Interviewer: A tryptophan sits just ahead of the two active-site cysteines in our target, a thiol reductase thioredoxin from unclassified Halobacteriales. We have a 90-residue minibinder against that site.

The target sequence is: MSVRLKDFYADWCGPCKTQDPILEEVEEDWEAVEFQKVNVDEQQETANEYQVRSLPTLVVENDEGVVERFIGVTQRDDIETALERASA

The starting binder is: DMYEEAIESFKSIAERASKEDAQELLDIILDYEENGDPDQRGEAISALGVQLRQAGFSIKEAKAFAEYMEKGDFDVMLEAFKNLLEEKLN

Predicted starting complex, target first:
């Protein structure tokens, strides 16, 4: 099962800066997961495809589709729970 | 004067936005006001920025907008922008 986490952000997004270190810590423990940063100003079509309307937005997905979607700064425990579900 | 610069920017946005885009921006503001939660200011600012980009405003304009909202008096800035959007729609 290929597990991916998309982190939708923009350079002008203050709360995205709070989210970054949390994701860095999660990434250290979840080496099998592909962490993808999506700058909504550079990849507007991708942001529209995922219907991203506020930032940060995290999307956890696997080969079957979207498993979980988080709006706003999201803490490690919630992210890891979604990653466990996506891996199962 | 940051307030005057912000108001000029908000006026330019409201004048250039379509009525459809102005309504979308207003809806974001009204949703934030209904919640009344100051912890969601950053989320509201980001939602307005995303809508500005979707409406075709430049990255520079979205960045300036976010800075005015974050660095200024948020309640004053939001009310000023809201009033300009309402004038556009009426």
């Amino acid at each position: 099962m290929s597990v991916r986490l998309k982190d939708f952000y923009a350079d002008w997004c203050g709360p995205c800066k709070t989210q970054d270190p949390i994701l860095e810590e999660v990434e250290e423990d979840w080496e099998a997961v592909e962490f993808q940063k999506v700058n909504v100003d550079e990849q507007q079509e991708t942001a529209n495809e995922y219907q991203v309307r506020s930032l940060p937005t995290l999307v956890v997905e696997n080969d079957e589709g979207v498993v979980e979607r988080f709006i706003g700064v999201t803490q490690r425990d919630d992210i890891e729970t979604a990653l466990e579900r996506a891996s199962a | 004067d940051m307030y005057e610069e912000a108001i000029e920017s908000f006026k330019s946005i409201a004048e250039r936005a379509s009525k459809e885009d102005a309504q979308e921006l207003l809806d974001i503001i009204l949703d934030y006001e209904e919640n009344g939660d100051p912890d969601q200011r950053g989320e509201a600012i980001s939602a307005l920025g995303v809508q500005l980009r979707q409406a075709g405003f430049s990255i520079k304009e979205a960045k300036a907008f976010a800075e005015y909202m974050e660095k200024g008096d948020f309640d004053v800035m939001l009310e000023a922008f809201k009033n300009l959007l309402e004038e556009k729609l009426n």

How do they meet?

Designer: Every structure and every effect on binding here is computed, and none is measured. The binder uses its third and fourth helices. Lys63 and Ala66 lie against that tryptophan, target Trp12, while Arg53 and Ile59 meet target Asp41. Ser46, Ala47 and Val50 line the target's loop from Arg53 to Leu55, and Gln54 hydrogen-bonds to target Asn48. Each mutant is compared with the reference, the best binder so far.

Interviewer: Take p.Ala66Ser, where the alanine rests on target Trp12. Is it enhancing, neutral or detrimental?

Designer: Neutral, by prediction, so the reference stays. Serine only grazes the ring, while binder Glu43 settles against target Ile71. A small polar group probably has little to offer an aromatic surface.

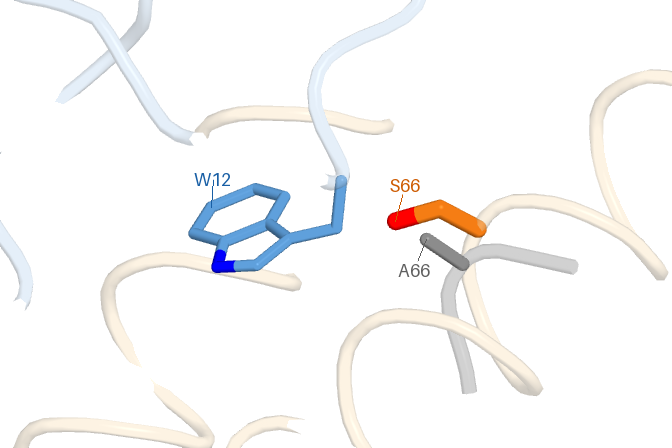
Position 66 is shown for p.Ala66Ser beside target Trp12, with the old side chain gray, the new one orange and target residues blue. The close-ups each come from a single predicted structure, whose polar contacts are dashed; only those that persist from model to model count as bonds in the text.

Interviewer: Binder Arg53 forms a salt bridge with target Asp41. Would p.Arg53Lys be a gain or a loss?

Designer: A large predicted loss. The mutant has no reliable placement on the target. Lysine keeps the charge, but it is shorter and lacks the flat guanidinium group that can offer a carboxylate two hydrogen bonds. Geometry seems to matter here.

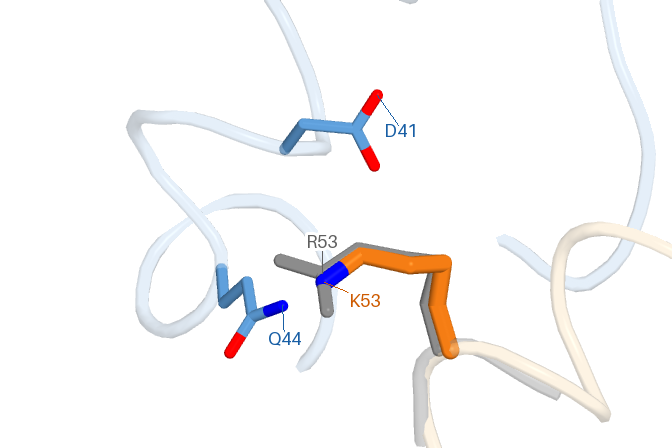
The change p.Arg53Lys is shown with target Asp41 and Gln44.

Interviewer: Lys63 in the fourth helix lies against target Trp12. Is p.Lys63Ile worth it?

Designer: Probably not; binding is predicted to fall sharply. Isoleucine still touches the ring, and binder Val50 and Arg53 now reach it too, so the contacts alone don't explain the fall. Lysine's flexible chain and positive tip may suit an aromatic ring better than a stiff, branched group does.

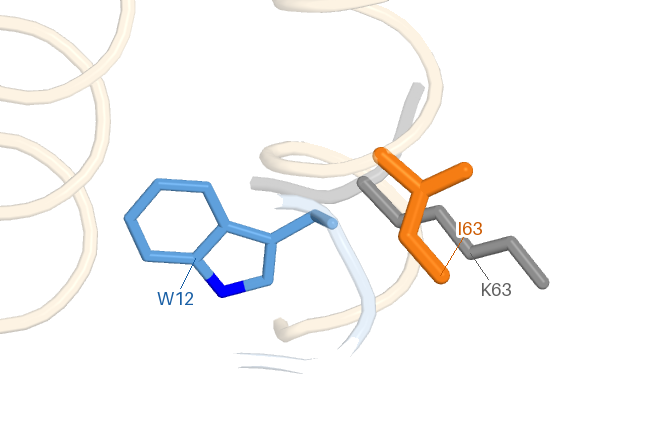
The change p.Lys63Ile appears next to target Trp12.

Interviewer: Glu43 in the third helix just brushes target Ser54 and Ile71. How would you classify p.Glu43Lys?

Designer: Detrimental, with a clear drop in predicted binding. Lysine leans on target Ile71, and binder Val50 picks up target Trp12. Those additions don't account for a loss, though the positive charge may be unwelcome at this spot.

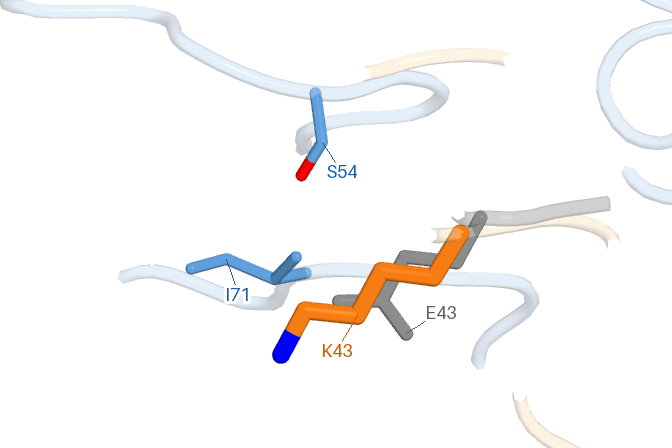
Target Ser54 and Ile71 are drawn around p.Glu43Lys.

Interviewer: Back at the arginine paired with target Asp41, does p.Arg53Met gain or lose?

Designer: It loses heavily in the prediction, and no dependable binding arrangement emerges. Methionine is long and flexible but uncharged, so it cannot make the salt bridge. Reach alone appears insufficient.

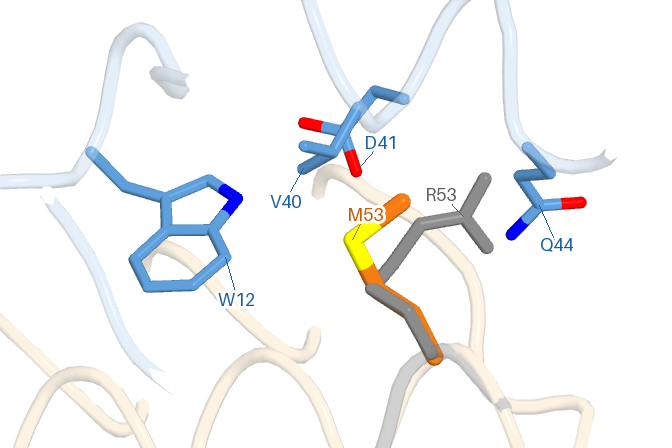
The p.Arg53Met mutant is overlaid on the reference pose with target Trp12, Val40, Asp41 and Gln44.

Interviewer: Ile59 in the fourth helix also rests on target Asp41. Is p.Ile59His worth making?

Designer: Probably not, as much weaker binding is expected. Histidine does hydrogen-bond to that aspartate. But a new bond has to pay for the water it displaces, and the flat ring may fill the space less well than isoleucine.

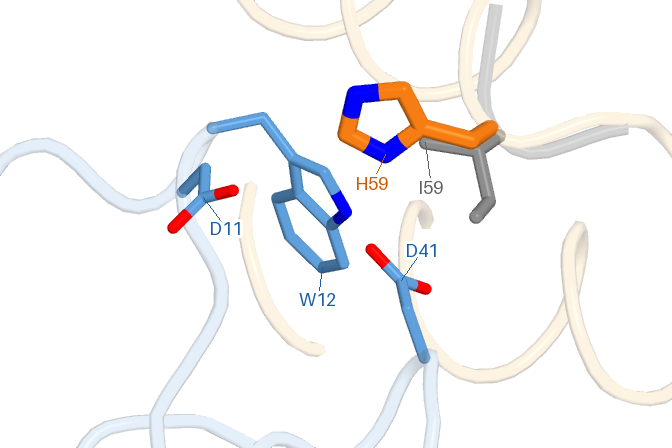
The change p.Ile59His is shown among target Asp11, Trp12 and Asp41.

Interviewer: Gly49 in the third helix makes only glancing contact with target Trp12. Does p.Gly49Ala enhance binding, harm it or leave it alone?

Designer: It is predicted to be strongly detrimental. The new methyl meets the tryptophan, as do binder Ser46 and Val50, and Glu43 meets target Ile71. Despite the extra contact, I suspect the ring needs the room glycine leaves, and even a methyl shifts how the helix sits.

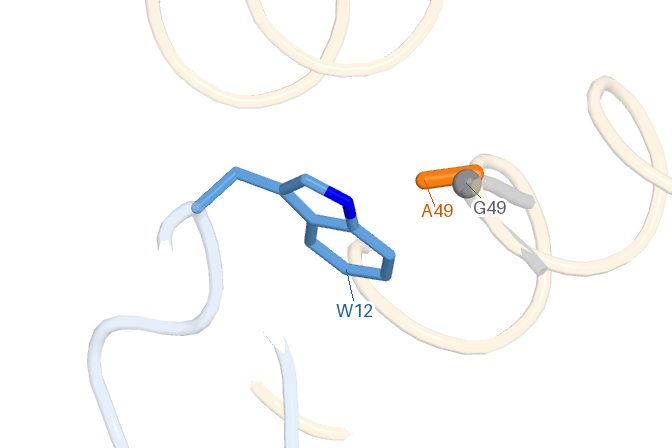
Target Trp12 is drawn beside p.Gly49Ala.

Interviewer: What about p.Arg53Ser, again at the salt bridge to target Asp41? Gain or loss?

Designer: A large computed loss, with the binder's position left uncertain. Serine can donate a hydrogen bond, but it is neutral and presumably far too short to stand in for arginine.

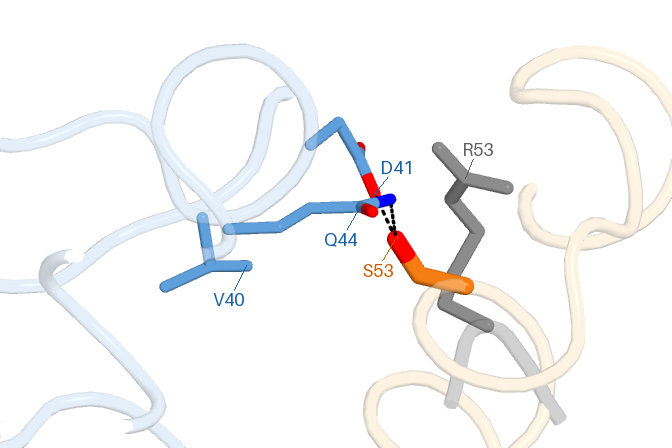
The change p.Arg53Ser is shown with target Val40, Asp41 and Gln44.

Interviewer: I'm thinking about p.Ile59Met, replacing the isoleucine that lies against target Asp41. Worth it?

Designer: Probably not; predicted binding drops a long way. Methionine keeps that contact, so there is no missing partner to blame. Since histidine also fares badly, isoleucine's compact, branched shape may be what this position needs.

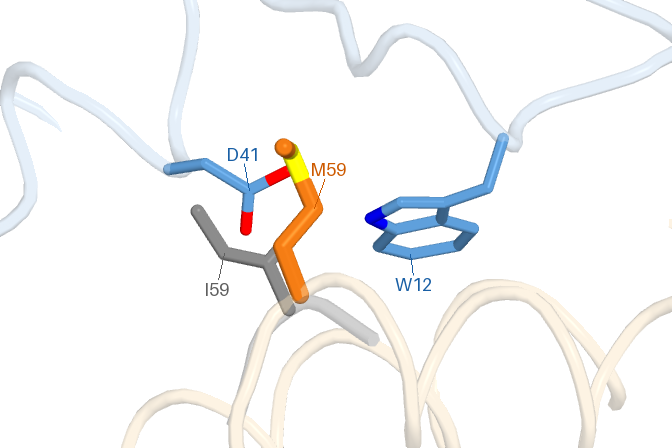
Target Trp12 and Asp41 accompany p.Ile59Met.

Interviewer: Gly42 in the third helix scarcely reaches target Pro15. Which class does p.Gly42Asp fall into?

Designer: Enhancing. Predicted binding clearly improves, and this mutant becomes the reference. Aspartate rests on the proline, which sits between the target's cysteines. Binder Glu43 also gains contact with target Ile71, Ser46 with target Ser54, and Val50 with target Trp12. A side chain here may fill a gap, and replacing glycine may steady the helix. Nothing shows that the charge itself helps.

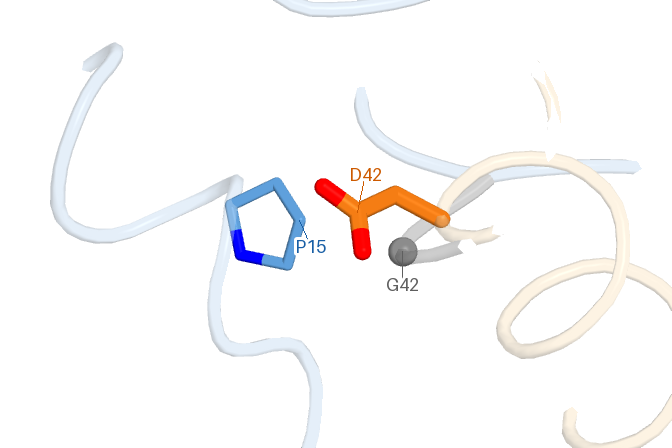
The change p.Gly42Asp is shown beside target Pro15.

Interviewer: In this reference, which carries Asp42, Ala66 only skims target Trp12. Would p.Ala66Val be a gain or a loss?

Designer: A clear predicted gain, so Val66 joins Asp42 in the reference. Valine sits against the tryptophan, although binder Ala62 loses its contact with it. Serine made little difference here earlier, which suggests that added nonpolar bulk is what suits the ring.

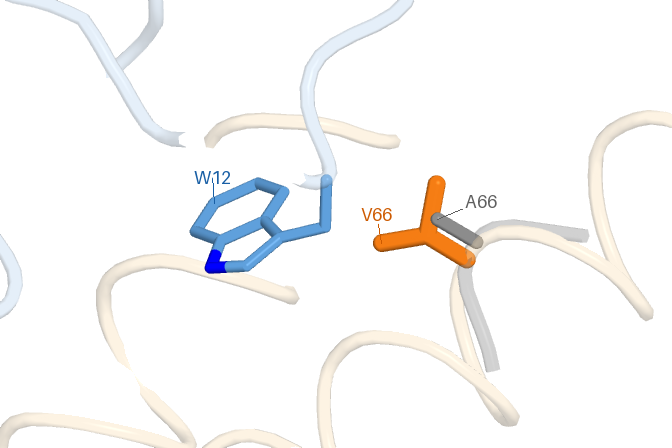
The change p.Ala66Val appears next to target Trp12.

Interviewer: Binder Val50 now touches target Trp12, Arg53 and Leu55. Is p.Val50Phe worth a try?

Designer: Probably not; a steep fall in binding is predicted. Phenylalanine keeps target Arg53 but trades the tryptophan and leucine for target Val40, Ala47 and Val52. The ring is probably too large for valine's place, so it reaches elsewhere and may disturb the fit.

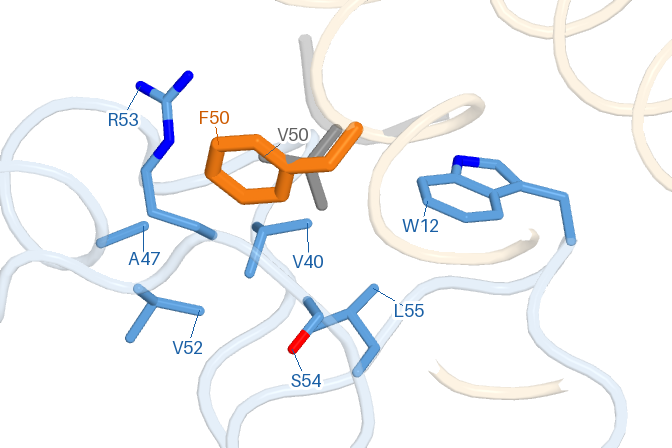
The change p.Val50Phe is shown among target Trp12, Val40, Ala47 and the loop from Val52 to Leu55.

Interviewer: Glu43 rests on target Ile71 in the current reference. How do you classify p.Glu43Leu?

Designer: Neutral in the prediction, so glutamate stays. Leucine keeps the contact with that isoleucine, while binder Ser46 loses its contact with target Ser54. The negative charge seems dispensable, and a more hydrophobic side chain brings no evident reward.

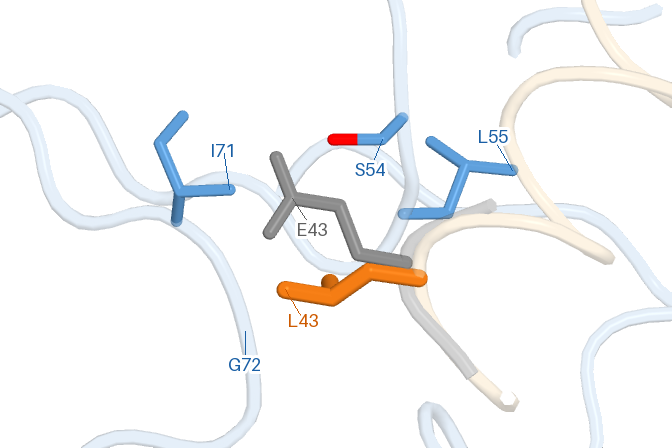
Target Ser54, Leu55, Ile71 and Gly72 surround p.Glu43Leu.

Interviewer: And p.Glu43Asn, replacing the same glutamate against target Ile71? Gain or loss?

Designer: Neither one is predicted. The shorter asparagine only brushes target Ser54, Leu55, Ile71 and Gly72. Close packing here therefore seems to matter little. Of the replacements so far, only the positively charged lysine does harm, though that was on the starting design.

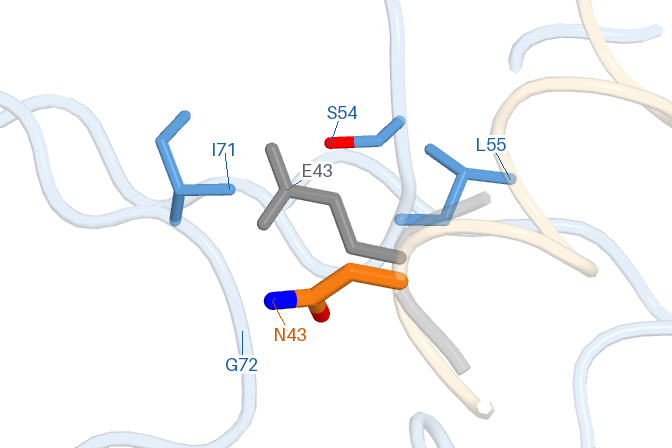
The change p.Glu43Asn is shown with target Ser54, Leu55, Ile71 and Gly72.

Interviewer: With Asp42 and Val66 in place, binder Arg53 both lies against target Asp41 and forms the salt bridge. Is p.Arg53Lys worthwhile in this setting?

Designer: Probably not; binding is again predicted to fall sharply. This time lysine does touch the aspartate, but it makes no salt bridge. That supports the idea that arginine's reach and shape put the charge where it is needed.

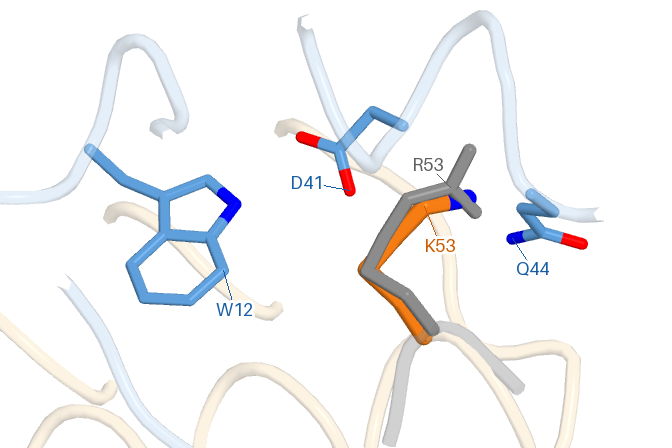
Target Trp12, Asp41 and Gln44 are drawn around p.Arg53Lys.

Interviewer: Arg16 is in the binder's first helix and has no consistent contact with the target. Is p.Arg16Asn enhancing, neutral or detrimental?

Designer: It is expected to be neutral, and the reference stays. Asparagine makes no lasting contact either, so the position is probably too far from the interface to matter much.

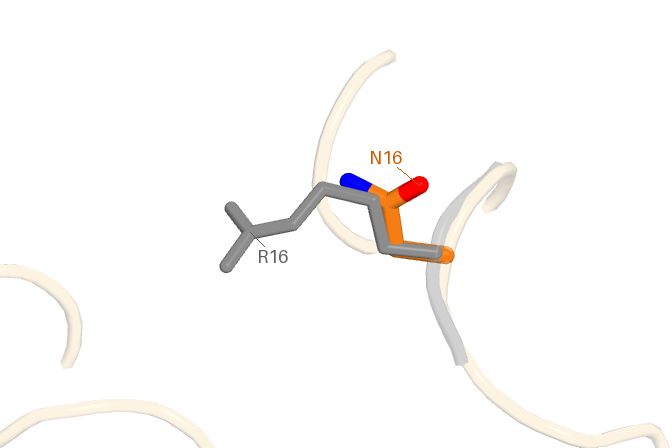
The change p.Arg16Asn is shown with no target residue near enough to draw.

Interviewer: Would p.Arg53Pro, at the arginine that touches and pairs with target Asp41, be a gain or a loss?

Designer: A large predicted loss, and the binder cannot be placed with confidence. Proline removes the salt bridge and tends to disrupt a helix. Since lysine, methionine and serine also fare badly, losing the arginine is probably explanation enough.

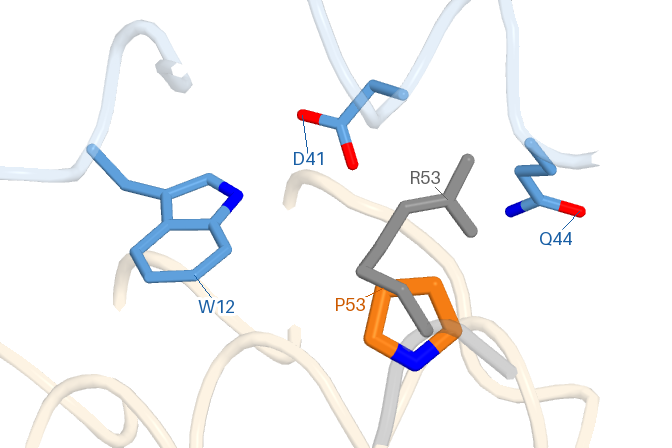
The p.Arg53Pro mutant is overlaid on the reference pose with target Trp12, Asp41 and Gln44.

Interviewer: Binder Ser46 touches target Ser54 and Leu55, and hydrogen-bonds to that leucine's backbone. Is p.Ser46Met worth it?

Designer: Probably, yes. A clear gain in binding is predicted, and it becomes the reference. Methionine gives up the hydrogen bond but lies against target Trp12, Cys13, Pro15 and Leu55. Binder Glu43 and Ala47 gain backbone hydrogen bonds with target Ser54, and Val50 now touches that serine too.

There are costs. Binder Val50 leaves target Trp12, and Gln54 loses its bond to target Asn48. Binder Arg53 no longer packs against target Asp41, though the salt bridge survives. Filling the nonpolar patch by the active site with a flexible side chain seems to outweigh these losses.

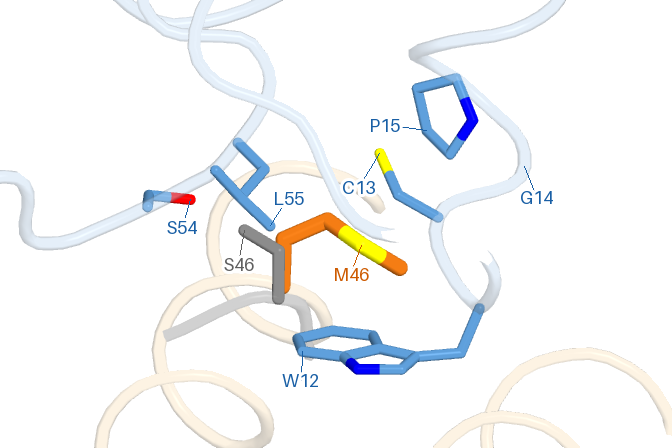
The change p.Ser46Met is shown among target Trp12, Cys13, Gly14, Pro15, Ser54 and Leu55.

Interviewer: Which design comes out best overall?

Designer: The one carrying p.Gly42Asp, p.Ser46Met and p.Ala66Val. It is predicted to bind far better than the start, with a confidently modelled interface.

Its sequence is: DMYEEAIESFKSIAERASKEDAQELLDIILDYEENGDPDQRDEAIMALGVQLRQAGFSIKEAKAFVEYMEKGDFDVMLEAFKNLLEEKLN

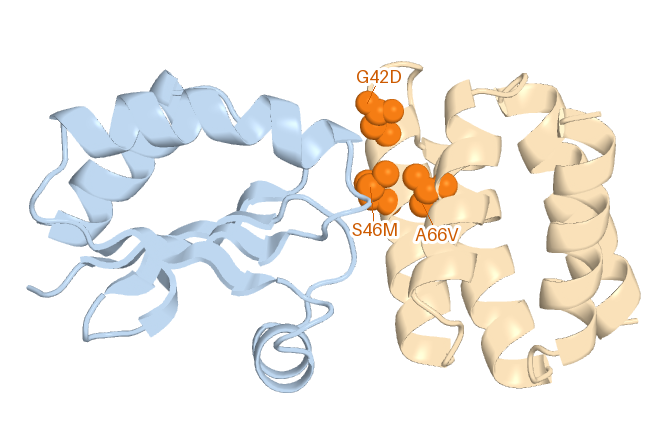
The whole complex is shown with the target pale blue, the binder pale orange and the side chains changed from the start as orange spheres.

Interviewer: So what does this target want from a binder?

Designer: The predictions favor arginine at binder position 53, paired with target Asp41, and isoleucine at 59 beside the same aspartate. Around target Trp12 they favor lysine at 63, a modest nonpolar side chain such as valine at 66, and the room left by glycine at 49.

They also favor methionine at 46 across the active-site patch, aspartate at 42 against target Pro15, and a compact valine at 50 on the target loop from Arg53 to Leu55. Binder positions 43 and 47 hold target Ser54 through backbone hydrogen bonds, and the side chain at 43 appears fairly free to vary.

They argue against replacing binder Arg53, even with lysine, and against adding bulk at 49 or 50. Histidine or methionine at 59, isoleucine at 63 and lysine at 43 are also disfavored. Several of those mutants add contacts and still lose predicted binding, so the fit of a side chain seems to count for more than how much it touches.